Editing an antibody Fv against ribosomal protein L24e

The target was the archaeal 50S ribosomal protein L24e: MVNRVCSFCGSVIEPGSGTVMVRKDGVPMNFCSRKCRINMTELKRVPRYTKWTAEYHKIKDLKKRSVKS

The starting heavy chain (HC) and light chain (LC), each numbered sequentially, were: VH: QVQLVQSGAEVKKPGSSVKVSCKASGGTDNILLISWVRQAPGQGLEWMGWILLKNGFPNYAQKFQGRVIITADESSNTAYMELNSLKSEDTAVYYCAKLEYYLDDDSDFYYFVGPGIWGQGTMVTVSS VL: DIVLTQTPLSLPVSLGDQASISCRSSQSLDDSDGNNSLHWYLQKPGQSPKLLIYKVSNRASGVPDRFSGSGSGTDFTLKISRVEAEDLGVYFCSQQDSSLRYTFGAGTKLELK

Structure prediction before any mutation:
Amino acid sequence: MVNRVCSFCGSVIEPGSGTVMVRKDGVPMNFCSRKCRINMTELKRVPRYTKWTAEYHKIKDLKKRSVKS
Amino acid sequence: QVQLVQSGAEVKKPGSSVKVSCKASGGTDNILLISWVRQAPGQGLEWMGWILLKNGFPNYAQKFQGRVIITADESSNTAYMELNSLKSEDTAVYYCAKLEYYLDDDSDFYYFVGPGIWGQGTMVTVSS
Amino acid sequence: DIVLTQTPLSLPVSLGDQASISCRSSQSLDDSDGNNSLHWYLQKPGQSPKLLIYKVSNRASGVPDRFSGSGSGTDFTLKISRVEAEDLGVYFCSQQDSSLRYTFGAGTKLELK
Repeated sequence: MVNRVCSFCGSVIEPGSGTVMVRKDGVPMNFCSRKCRINMTELKRVPRYTKWTAEYHKIKDLKKRSVKS
Repeated sequence: QVQLVQSGAEVKKPGSSVKVSCKASGGTDNILLISWVRQAPGQGLEWMGWILLKNGFPNYAQKFQGRVIITADESSNTAYMELNSLKSEDTAVYYCAKLEYYLDDDSDFYYFVGPGIWGQGTMVTVSS
Repeated sequence: DIVLTQTPLSLPVSLGDQASISCRSSQSLDDSDGNNSLHWYLQKPGQSPKLLIYKVSNRASGVPDRFSGSGSGTDFTLKISRVEAEDLGVYFCSQQDSSLRYTFGAGTKLELK
């Protein structure tokens, strides 16, 4: 069984835990916690703009590697 | 309304495999989440897993993890349930069922209620 | 895993009787929003199960108002105010967790005396 990752923060979700939902466009989403679910579904936050998510740091690291030549 | 039509009854030997199909037709559903539930003779209902037809995203009951494979063919709106290493205890009627849902306009997420529309069932008999 | 315990397992009735079926869960079914994903099904002989009540008390389409559900936490009840012949069969409660995983009670057979 492959562990799922949270669609908001990027944390690994243990098998049998977390929340499964489906977005209007048909994409399945996994949430590790109520916090992540609420951030995406109610607060409409985007992972890449939310400092405590893995996607934020991935994008931030990519920008650091962009160097004017 | 969507209708679910399953493949016909099967008689299998122990140690073999069975693959049951479930074709969804009719209706106007934007998404189809198909659940598989079995019922041994004279027994209750046992959930096996489900699949989201559109992109083949499955979820399995722990009891069946490793023995069941649930797949989908989006072009034919058909889900499949394959159960391997059959034993006499697997003799049962196998149902597919579509989960009922509503779309929440505020969140733009589907909220699922549970299996609502059921197929006719497929009897699988495992005997020597 | 959540276990659902139904009582009674067999409920003999006369037509016109009131019937009451209990479902008790091994842990609270209250979600973080105060909702319960507890459902009721009827399976008539030789037929597939049919959804009767969803989320404790909501009747599915086409279900007569003589069916009602109630409860919270670990204790849930299905009531039939006046049993008709078409109501005979096996009633199952079911729960849905946050990962859309399902379990079912063992069933209650509603049958004529």

All structures and binding outcomes described here were computed, and none was measured.

In round 1, the HC F57S/L103G variant was predicted to lose binding strength against the parent, meaning the best design so far. HC Phe57, in CDR-H2, had rested against target Arg4 and Pro28, whereas serine made no lasting contact. HC Leu103, in CDR-H3, had packed against target Lys24, which glycine only grazed. Nearby loop residues gained backbone hydrogen bonds to target Lys24 but lost contacts with target Thr41 and Lys44. Removing nonpolar surface probably caused the loss, although the two edits could not be judged separately.

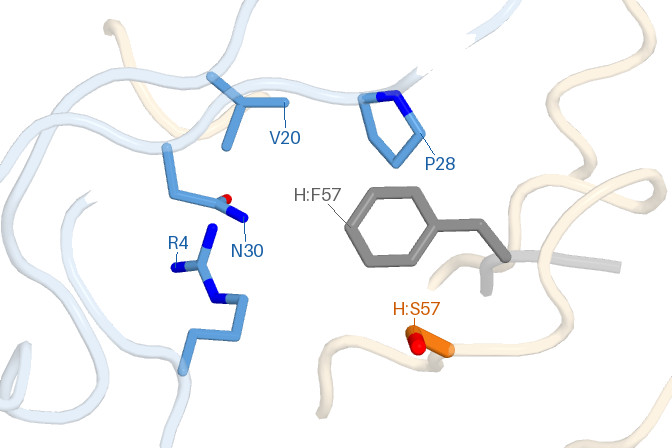
HC F57S is shown with target Arg4, Val20, Pro28 and Asn30, with the old side chain gray, the new one orange and target residues blue. Here and below, any dashes link polar atoms that lie close in one sampled model; the description keeps to bonds found in a majority of the models.

Round 2 swapped in HC S107E and LC S32K/R101W, and the Fv ended up a weaker predicted binder. HC Glu107 lost the serine's packing against target Thr41. LC Lys32 settled against target Arg34, a pairing of like charges, and LC Trp101 lay against target Pro15 and Gly16. Meanwhile HC Phe109 lost touch with target Phe31 and Met40. The CDR-H3 losses may have outweighed the added light-chain packing.

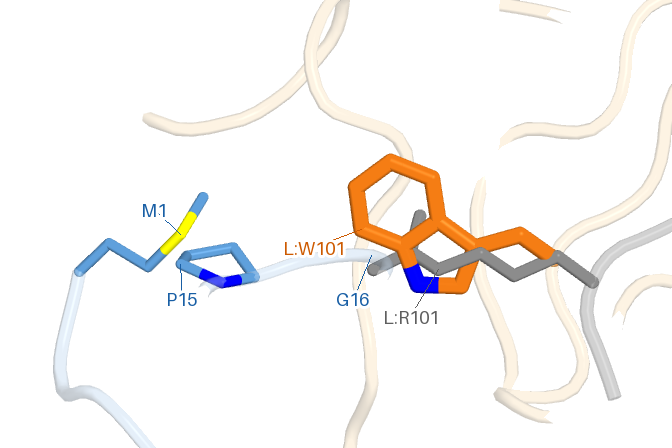
LC R101W is shown with target Met1, Pro15 and Gly16.

With LC S98R in place in round 3, the modelled Fv plausibly bound about as well as the parent. In CDR-L3, LC Ser98 had hydrogen-bonded to the backbone of target Gly18. Arginine lost that bond and approached the like-charged target Arg37, but kept the packing against target Thr19 and the backbone-to-backbone bond with target Val20, which does not require a serine. A tie left the parent unchanged.

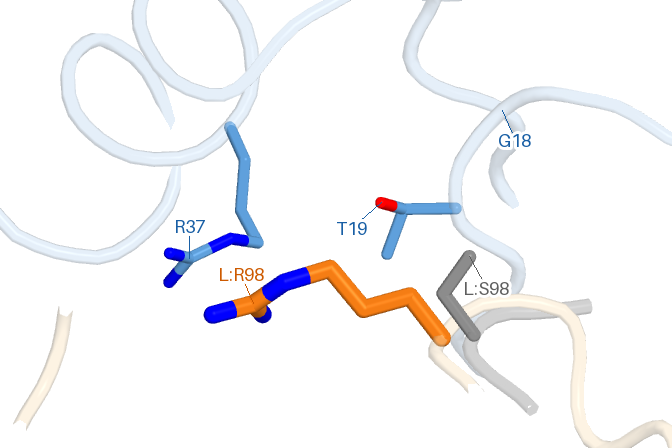
LC S98R is shown with target Gly18, Thr19 and Arg37.

For the Fv carrying HC F112M in round 4, predicted association was strongly disfavored relative to the parent. Both side chains packed against Val22 on a target strand, but with methionine, other CDR-H3 residues lost contacts with target Lys24, Thr41 and Lys44. The rigid ring may have braced the loop in a way that flexible methionine could not.

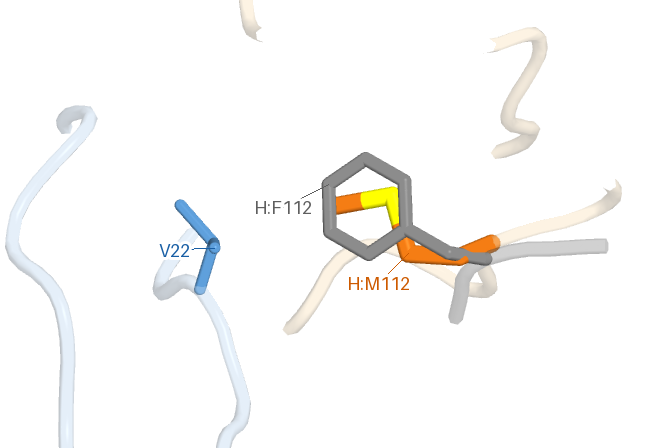
HC F112M is shown with target Val22.

Following LC S98I in round 5, predicted binding was essentially unaltered. Isoleucine exchanged the bonds to target Gly18 and Val20 for a backbone hydrogen bond to target Thr19 and packing against target Arg34. The Fv also shifted on the target, gaining some heavy-chain contacts and losing others, apparently in an even trade.

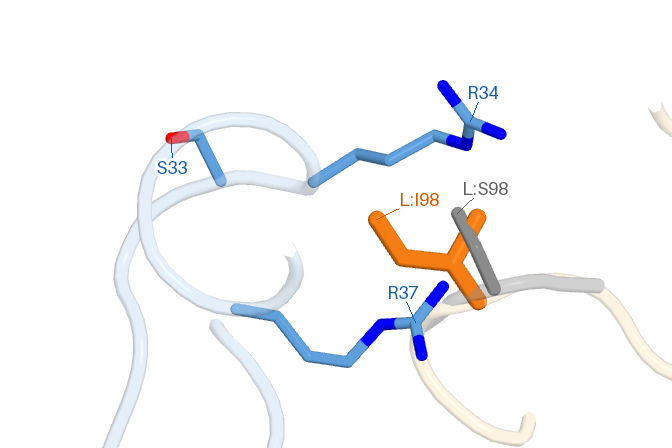
LC S98I is shown with target Ser33, Arg34 and Arg37, with the old binder overlaid on the new pose.

Judged against the parent, LC S99Q in round 6 conferred improved predicted binding. Serine at this CDR-L3 position had hydrogen-bonded to the backbone of target Ser17 and Gly18. Glutamine bonded to the backbone of target Gly16 and Ser17, and packed against both residues and target Val20. Its longer side chain probably added surface contact while its amide still satisfied the target loop's backbone. The edit was carried forward.

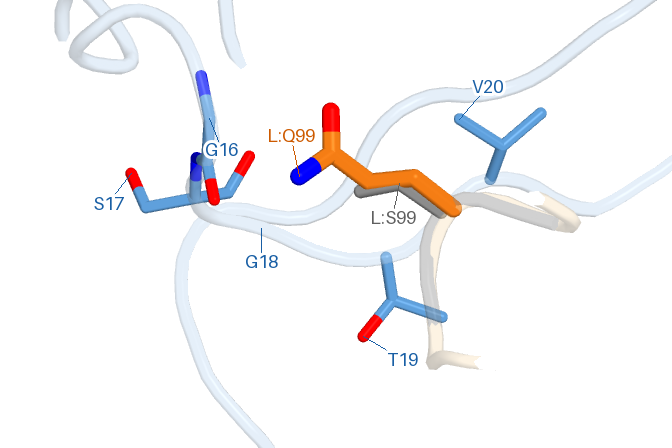
LC S99Q is shown with the target stretch from Gly16 to Val20.

In round 7, the computed interaction of the HC F57Q/F109V variant lost a great deal of strength against the parent. HC Phe109, in CDR-H3, had nestled between target strand residues Met21, Val22, Arg23, Met29 and Phe31 and target helix residues Met40 and Thr41. Valine reached only target Met21 and Thr41, and HC Gln57 lost the ring's contacts with target Arg4 and Pro28. Underfilling a largely hydrophobic pocket was a likely cause, but two rings had been removed together.

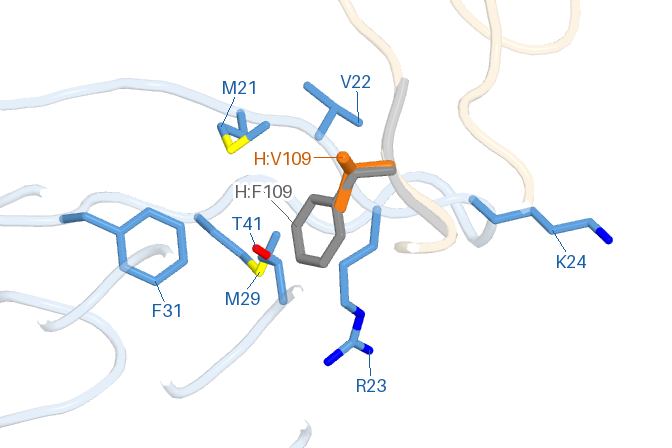
HC F109V is shown with target residues including Met21, Met29, Phe31 and Thr41.

Round 8 swapped in LC N35V, and the Fv was predicted to bind much like the parent. The CDR-L1 asparagine had made no persistent contact, while valine leaned against Arg37 on a target helix. The added contact brought no evident benefit, and the edit was dropped.

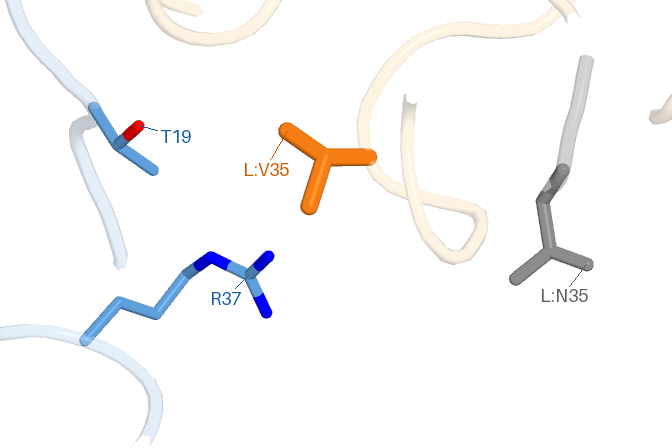
LC N35V is shown with target Thr19 and Arg37, with the old binder overlaid on the new pose.

With HC F57Y and LC G34P in place in round 9, the modelled Fv plausibly bound better. HC Tyr57 kept a ring against target Pro28 and, in place of packing against target Arg4, hydrogen-bonded to target Asn30. LC Pro34 met target Arg37, where glycine had made no stable contact. Nearby, LC Ser32 gained a hydrogen bond to target Arg34, and LC Asp33 traded its salt bridges with target Arg34 and Arg37 for a hydrogen bond and packing at target Thr19. The new hydroxyl, a stiffer CDR-L1 or both could have helped. Both edits entered the parent.

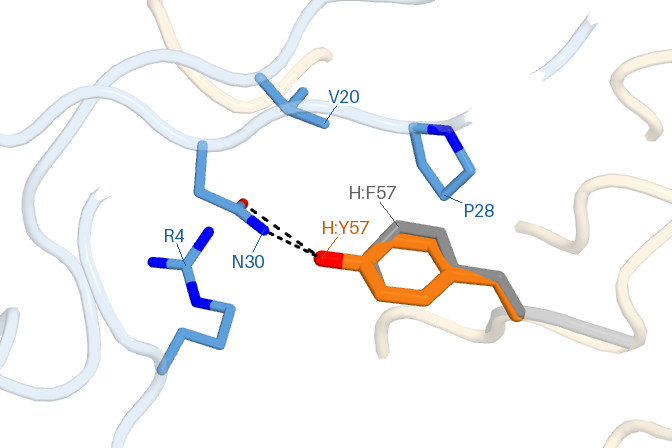
HC F57Y is shown with target Arg4, Val20, Pro28 and Asn30.

For the Fv carrying HC P115L and LC S98R in round 10, predicted association was on par with the parent. HC position 115, in CDR-H3, made no lasting target contact as either residue. LC Arg98 lost the bond to target Gly18, gained packing against target Thr19 and kept the backbone pairing with target Val20. Neither edit was retained from this round.

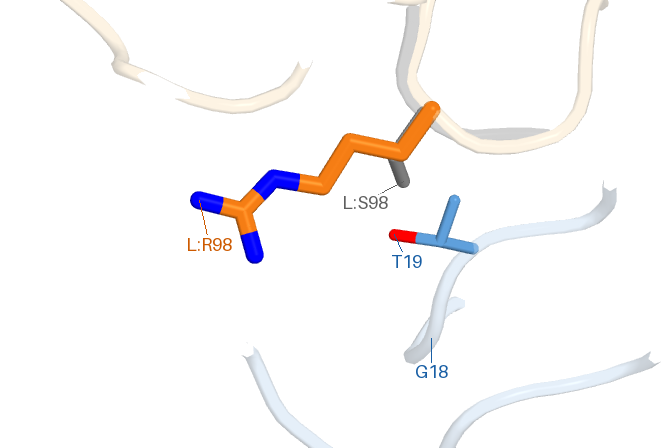
LC S98R is shown with target Gly18 and Thr19.

Following HC S107T and LC N36M/S98R in round 11, computed binding was about the same. HC Thr107 sat against target Thr41 as serine had, and LC Met36, like the asparagine before it, did not engage the target. LC Arg98 kept only its backbone bond with target Val20, and LC Arg101 lost a bond to target Gly16. These losses seemed tolerable, and the parent stood.

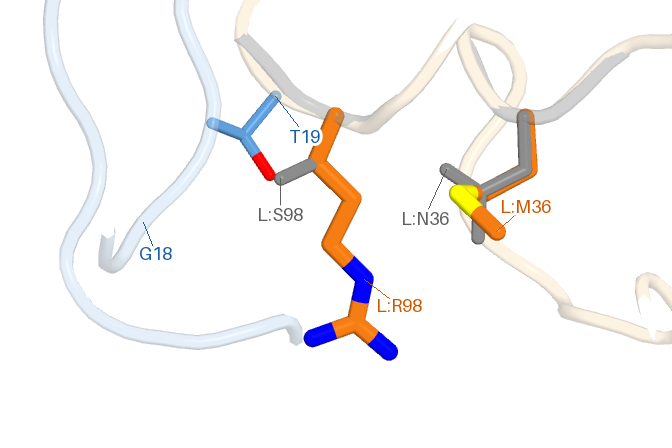
LC N36M/S98R is shown with target Gly18 and Thr19.

Judged against the parent, HC Y110D in round 12 conferred greatly diminished predicted binding. HC Tyr110, in CDR-H3, had paired its backbone with target Val22, lain along target Val22, Arg23 and Lys24, and hydrogen-bonded to the backbone of that lysine. The variant could not be placed reliably on the target, so its contacts were unknown. A short, charged side chain was presumably a poor substitute for a ring covering this strand.

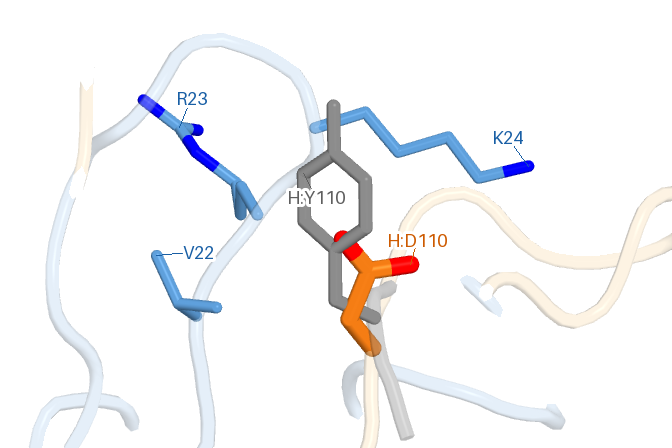
HC Y110D is shown with target Val22, Arg23 and Lys24.

In round 13, the predicted interaction of the HC D106F/S107T/P115L variant gained strength over the parent. HC Phe106 kept the backbone hydrogen bond to target Lys44 and added packing against target Glu42. HC Thr107 stayed against target Thr41 and added its own backbone bond to target Lys44. HC Leu115 did not engage the target, while LC Pro34 gained contact with target Met21. Since HC S107T and HC P115L had each appeared in tied variants, the new ring was a plausible contributor, but it was never tested alone. All three edits were carried forward.

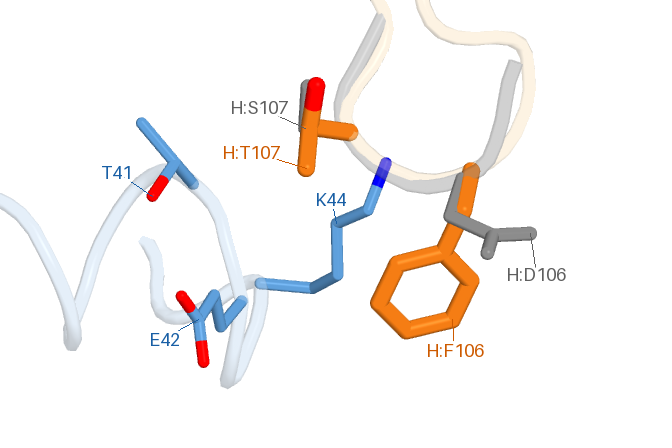
HC D106F/S107T is shown with target Thr41, Glu42 and Lys44.

Round 14 swapped in HC L52I/K54L, and predicted binding ended up much like the parent's. In CDR-H2, HC Ile52 preserved leucine's packing against target Val22 and Pro28. HC Leu54 lost lysine's hydrogen bond to the backbone of target Asp25 and merely brushed that loop. HC Phe109 again lost target Phe31 and Met40, suggesting that this loss alone did not explain round 2. The edits were dropped.

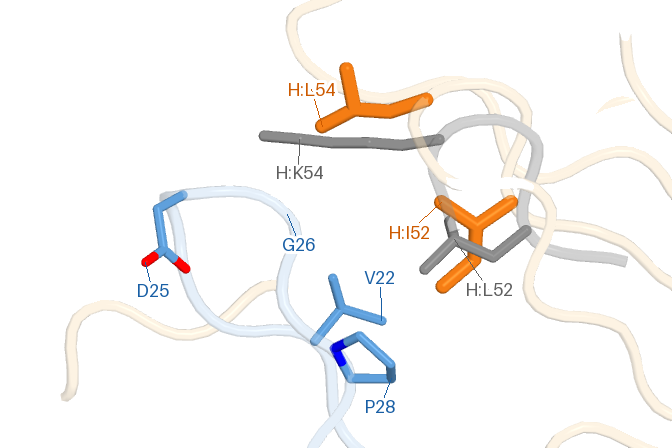
HC L52I/K54L is shown with target Val22, Asp25, Gly26 and Pro28.

With HC L103Y/T107L and LC Q99Y in place in round 15, the modelled Fv plausibly bound far worse. HC Tyr103 still lay against target Lys24, and HC Leu107 kept threonine's contacts while adding target Glu42. LC Tyr99 gave up glutamine's hydrogen bonds to target Arg4, Gly16 and Ser17, instead packing along target Gly18 to Val20 and bonding to target Asn30. HC Asp108 also lost its backbone pairing with target Lys24. The bulkier residues may have disrupted well-placed hydrogen bonds, though no single edit could be blamed.

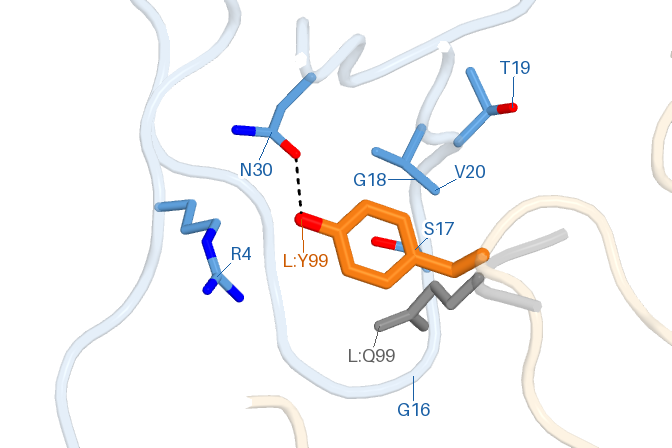
LC Q99Y is shown with target Arg4, Gly16 to Val20, and Asn30.

For the Fv carrying LC S98R in round 16, predicted association was on par with the parent. Arginine again exchanged the bond to target Gly18 for packing against target Thr19 and preserved the backbone pairing with target Val20, while LC Pro34 lost target Met21. Side-chain identity seemed to matter little here, and serine stayed.

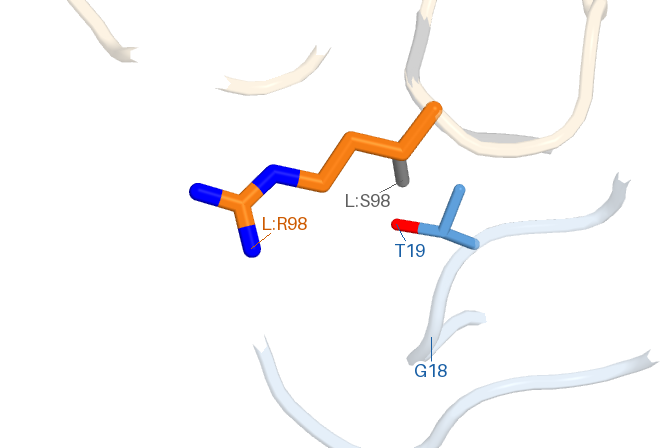
LC S98R is shown beside target Gly18 and Thr19.

Following HC W50F/F109K and LC S32W in round 17, predicted binding was sharply reduced. In the parent, HC Trp50 had covered target Val20, HC Phe109 had filled the pocket between strands and helix, and LC Ser32 had hydrogen-bonded to target Arg34 and Arg37. No trustworthy arrangement of the new complex emerged. Placing a charge in a largely hydrophobic pocket was a likely cause, although the other edits could have contributed.

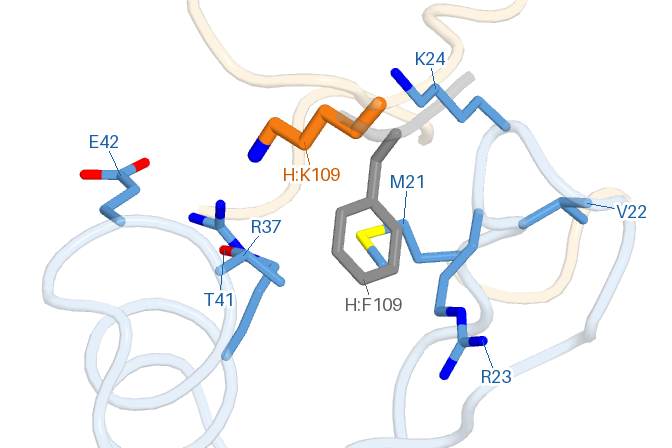
HC F109K is shown with target Met21 to Lys24, Arg37, Thr41 and Glu42.

The best design overall came from round 13, carried HC F57Y/D106F/S107T/P115L and LC G34P/S99Q, and was predicted to bind far better than the start, with a confidently modelled interface. In that model HC Tyr57 rested against target Arg4, so its earlier bond to target Asn30 was not a constant feature.

Its sequence was: VH: QVQLVQSGAEVKKPGSSVKVSCKASGGTDNILLISWVRQAPGQGLEWMGWILLKNGYPNYAQKFQGRVIITADESSNTAYMELNSLKSEDTAVYYCAKLEYYLDDFTDFYYFVGLGIWGQGTMVTVSS VL: DIVLTQTPLSLPVSLGDQASISCRSSQSLDDSDPNNSLHWYLQKPGQSPKLLIYKVSNRASGVPDRFSGSGSGTDFTLKISRVEAEDLGVYFCSQQDSQLRYTFGAGTKLELK

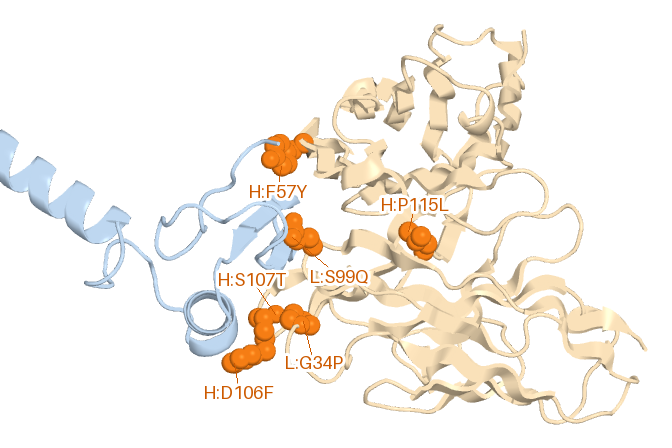
The whole final complex is shown with the target pale blue, the binder pale orange and side chains that differ from the start as orange spheres.

The predictions favored a binder that held aromatic CDR-H3 side chains against the target stretch from Met21 to Lys24: HC Phe109 in the pocket, HC Tyr110 along the strand and HC Phe112 on target Val22, supported by backbone pairing from HC Asp108 and HC Tyr110. Around that core they favored LC Gln99, whose amide reached the backbone of target Gly16 and Ser17. They also favored, as groups, HC Tyr57 with LC Pro34, and HC Phe106 and HC Thr107 near target Thr41 to Lys44 together with the noncontacting HC Leu115. LC positions 35, 36 and 98 and HC positions 52 and 54 tolerated the substitutions tried without gain. The changes to avoid, by these predictions, were replacing the core rings with small, flexible or charged side chains and, on the less direct evidence of combined edits, removing the ring at HC position 57 or crowding LC position 99 and CDR-H3 with larger residues at the cost of existing hydrogen bonds.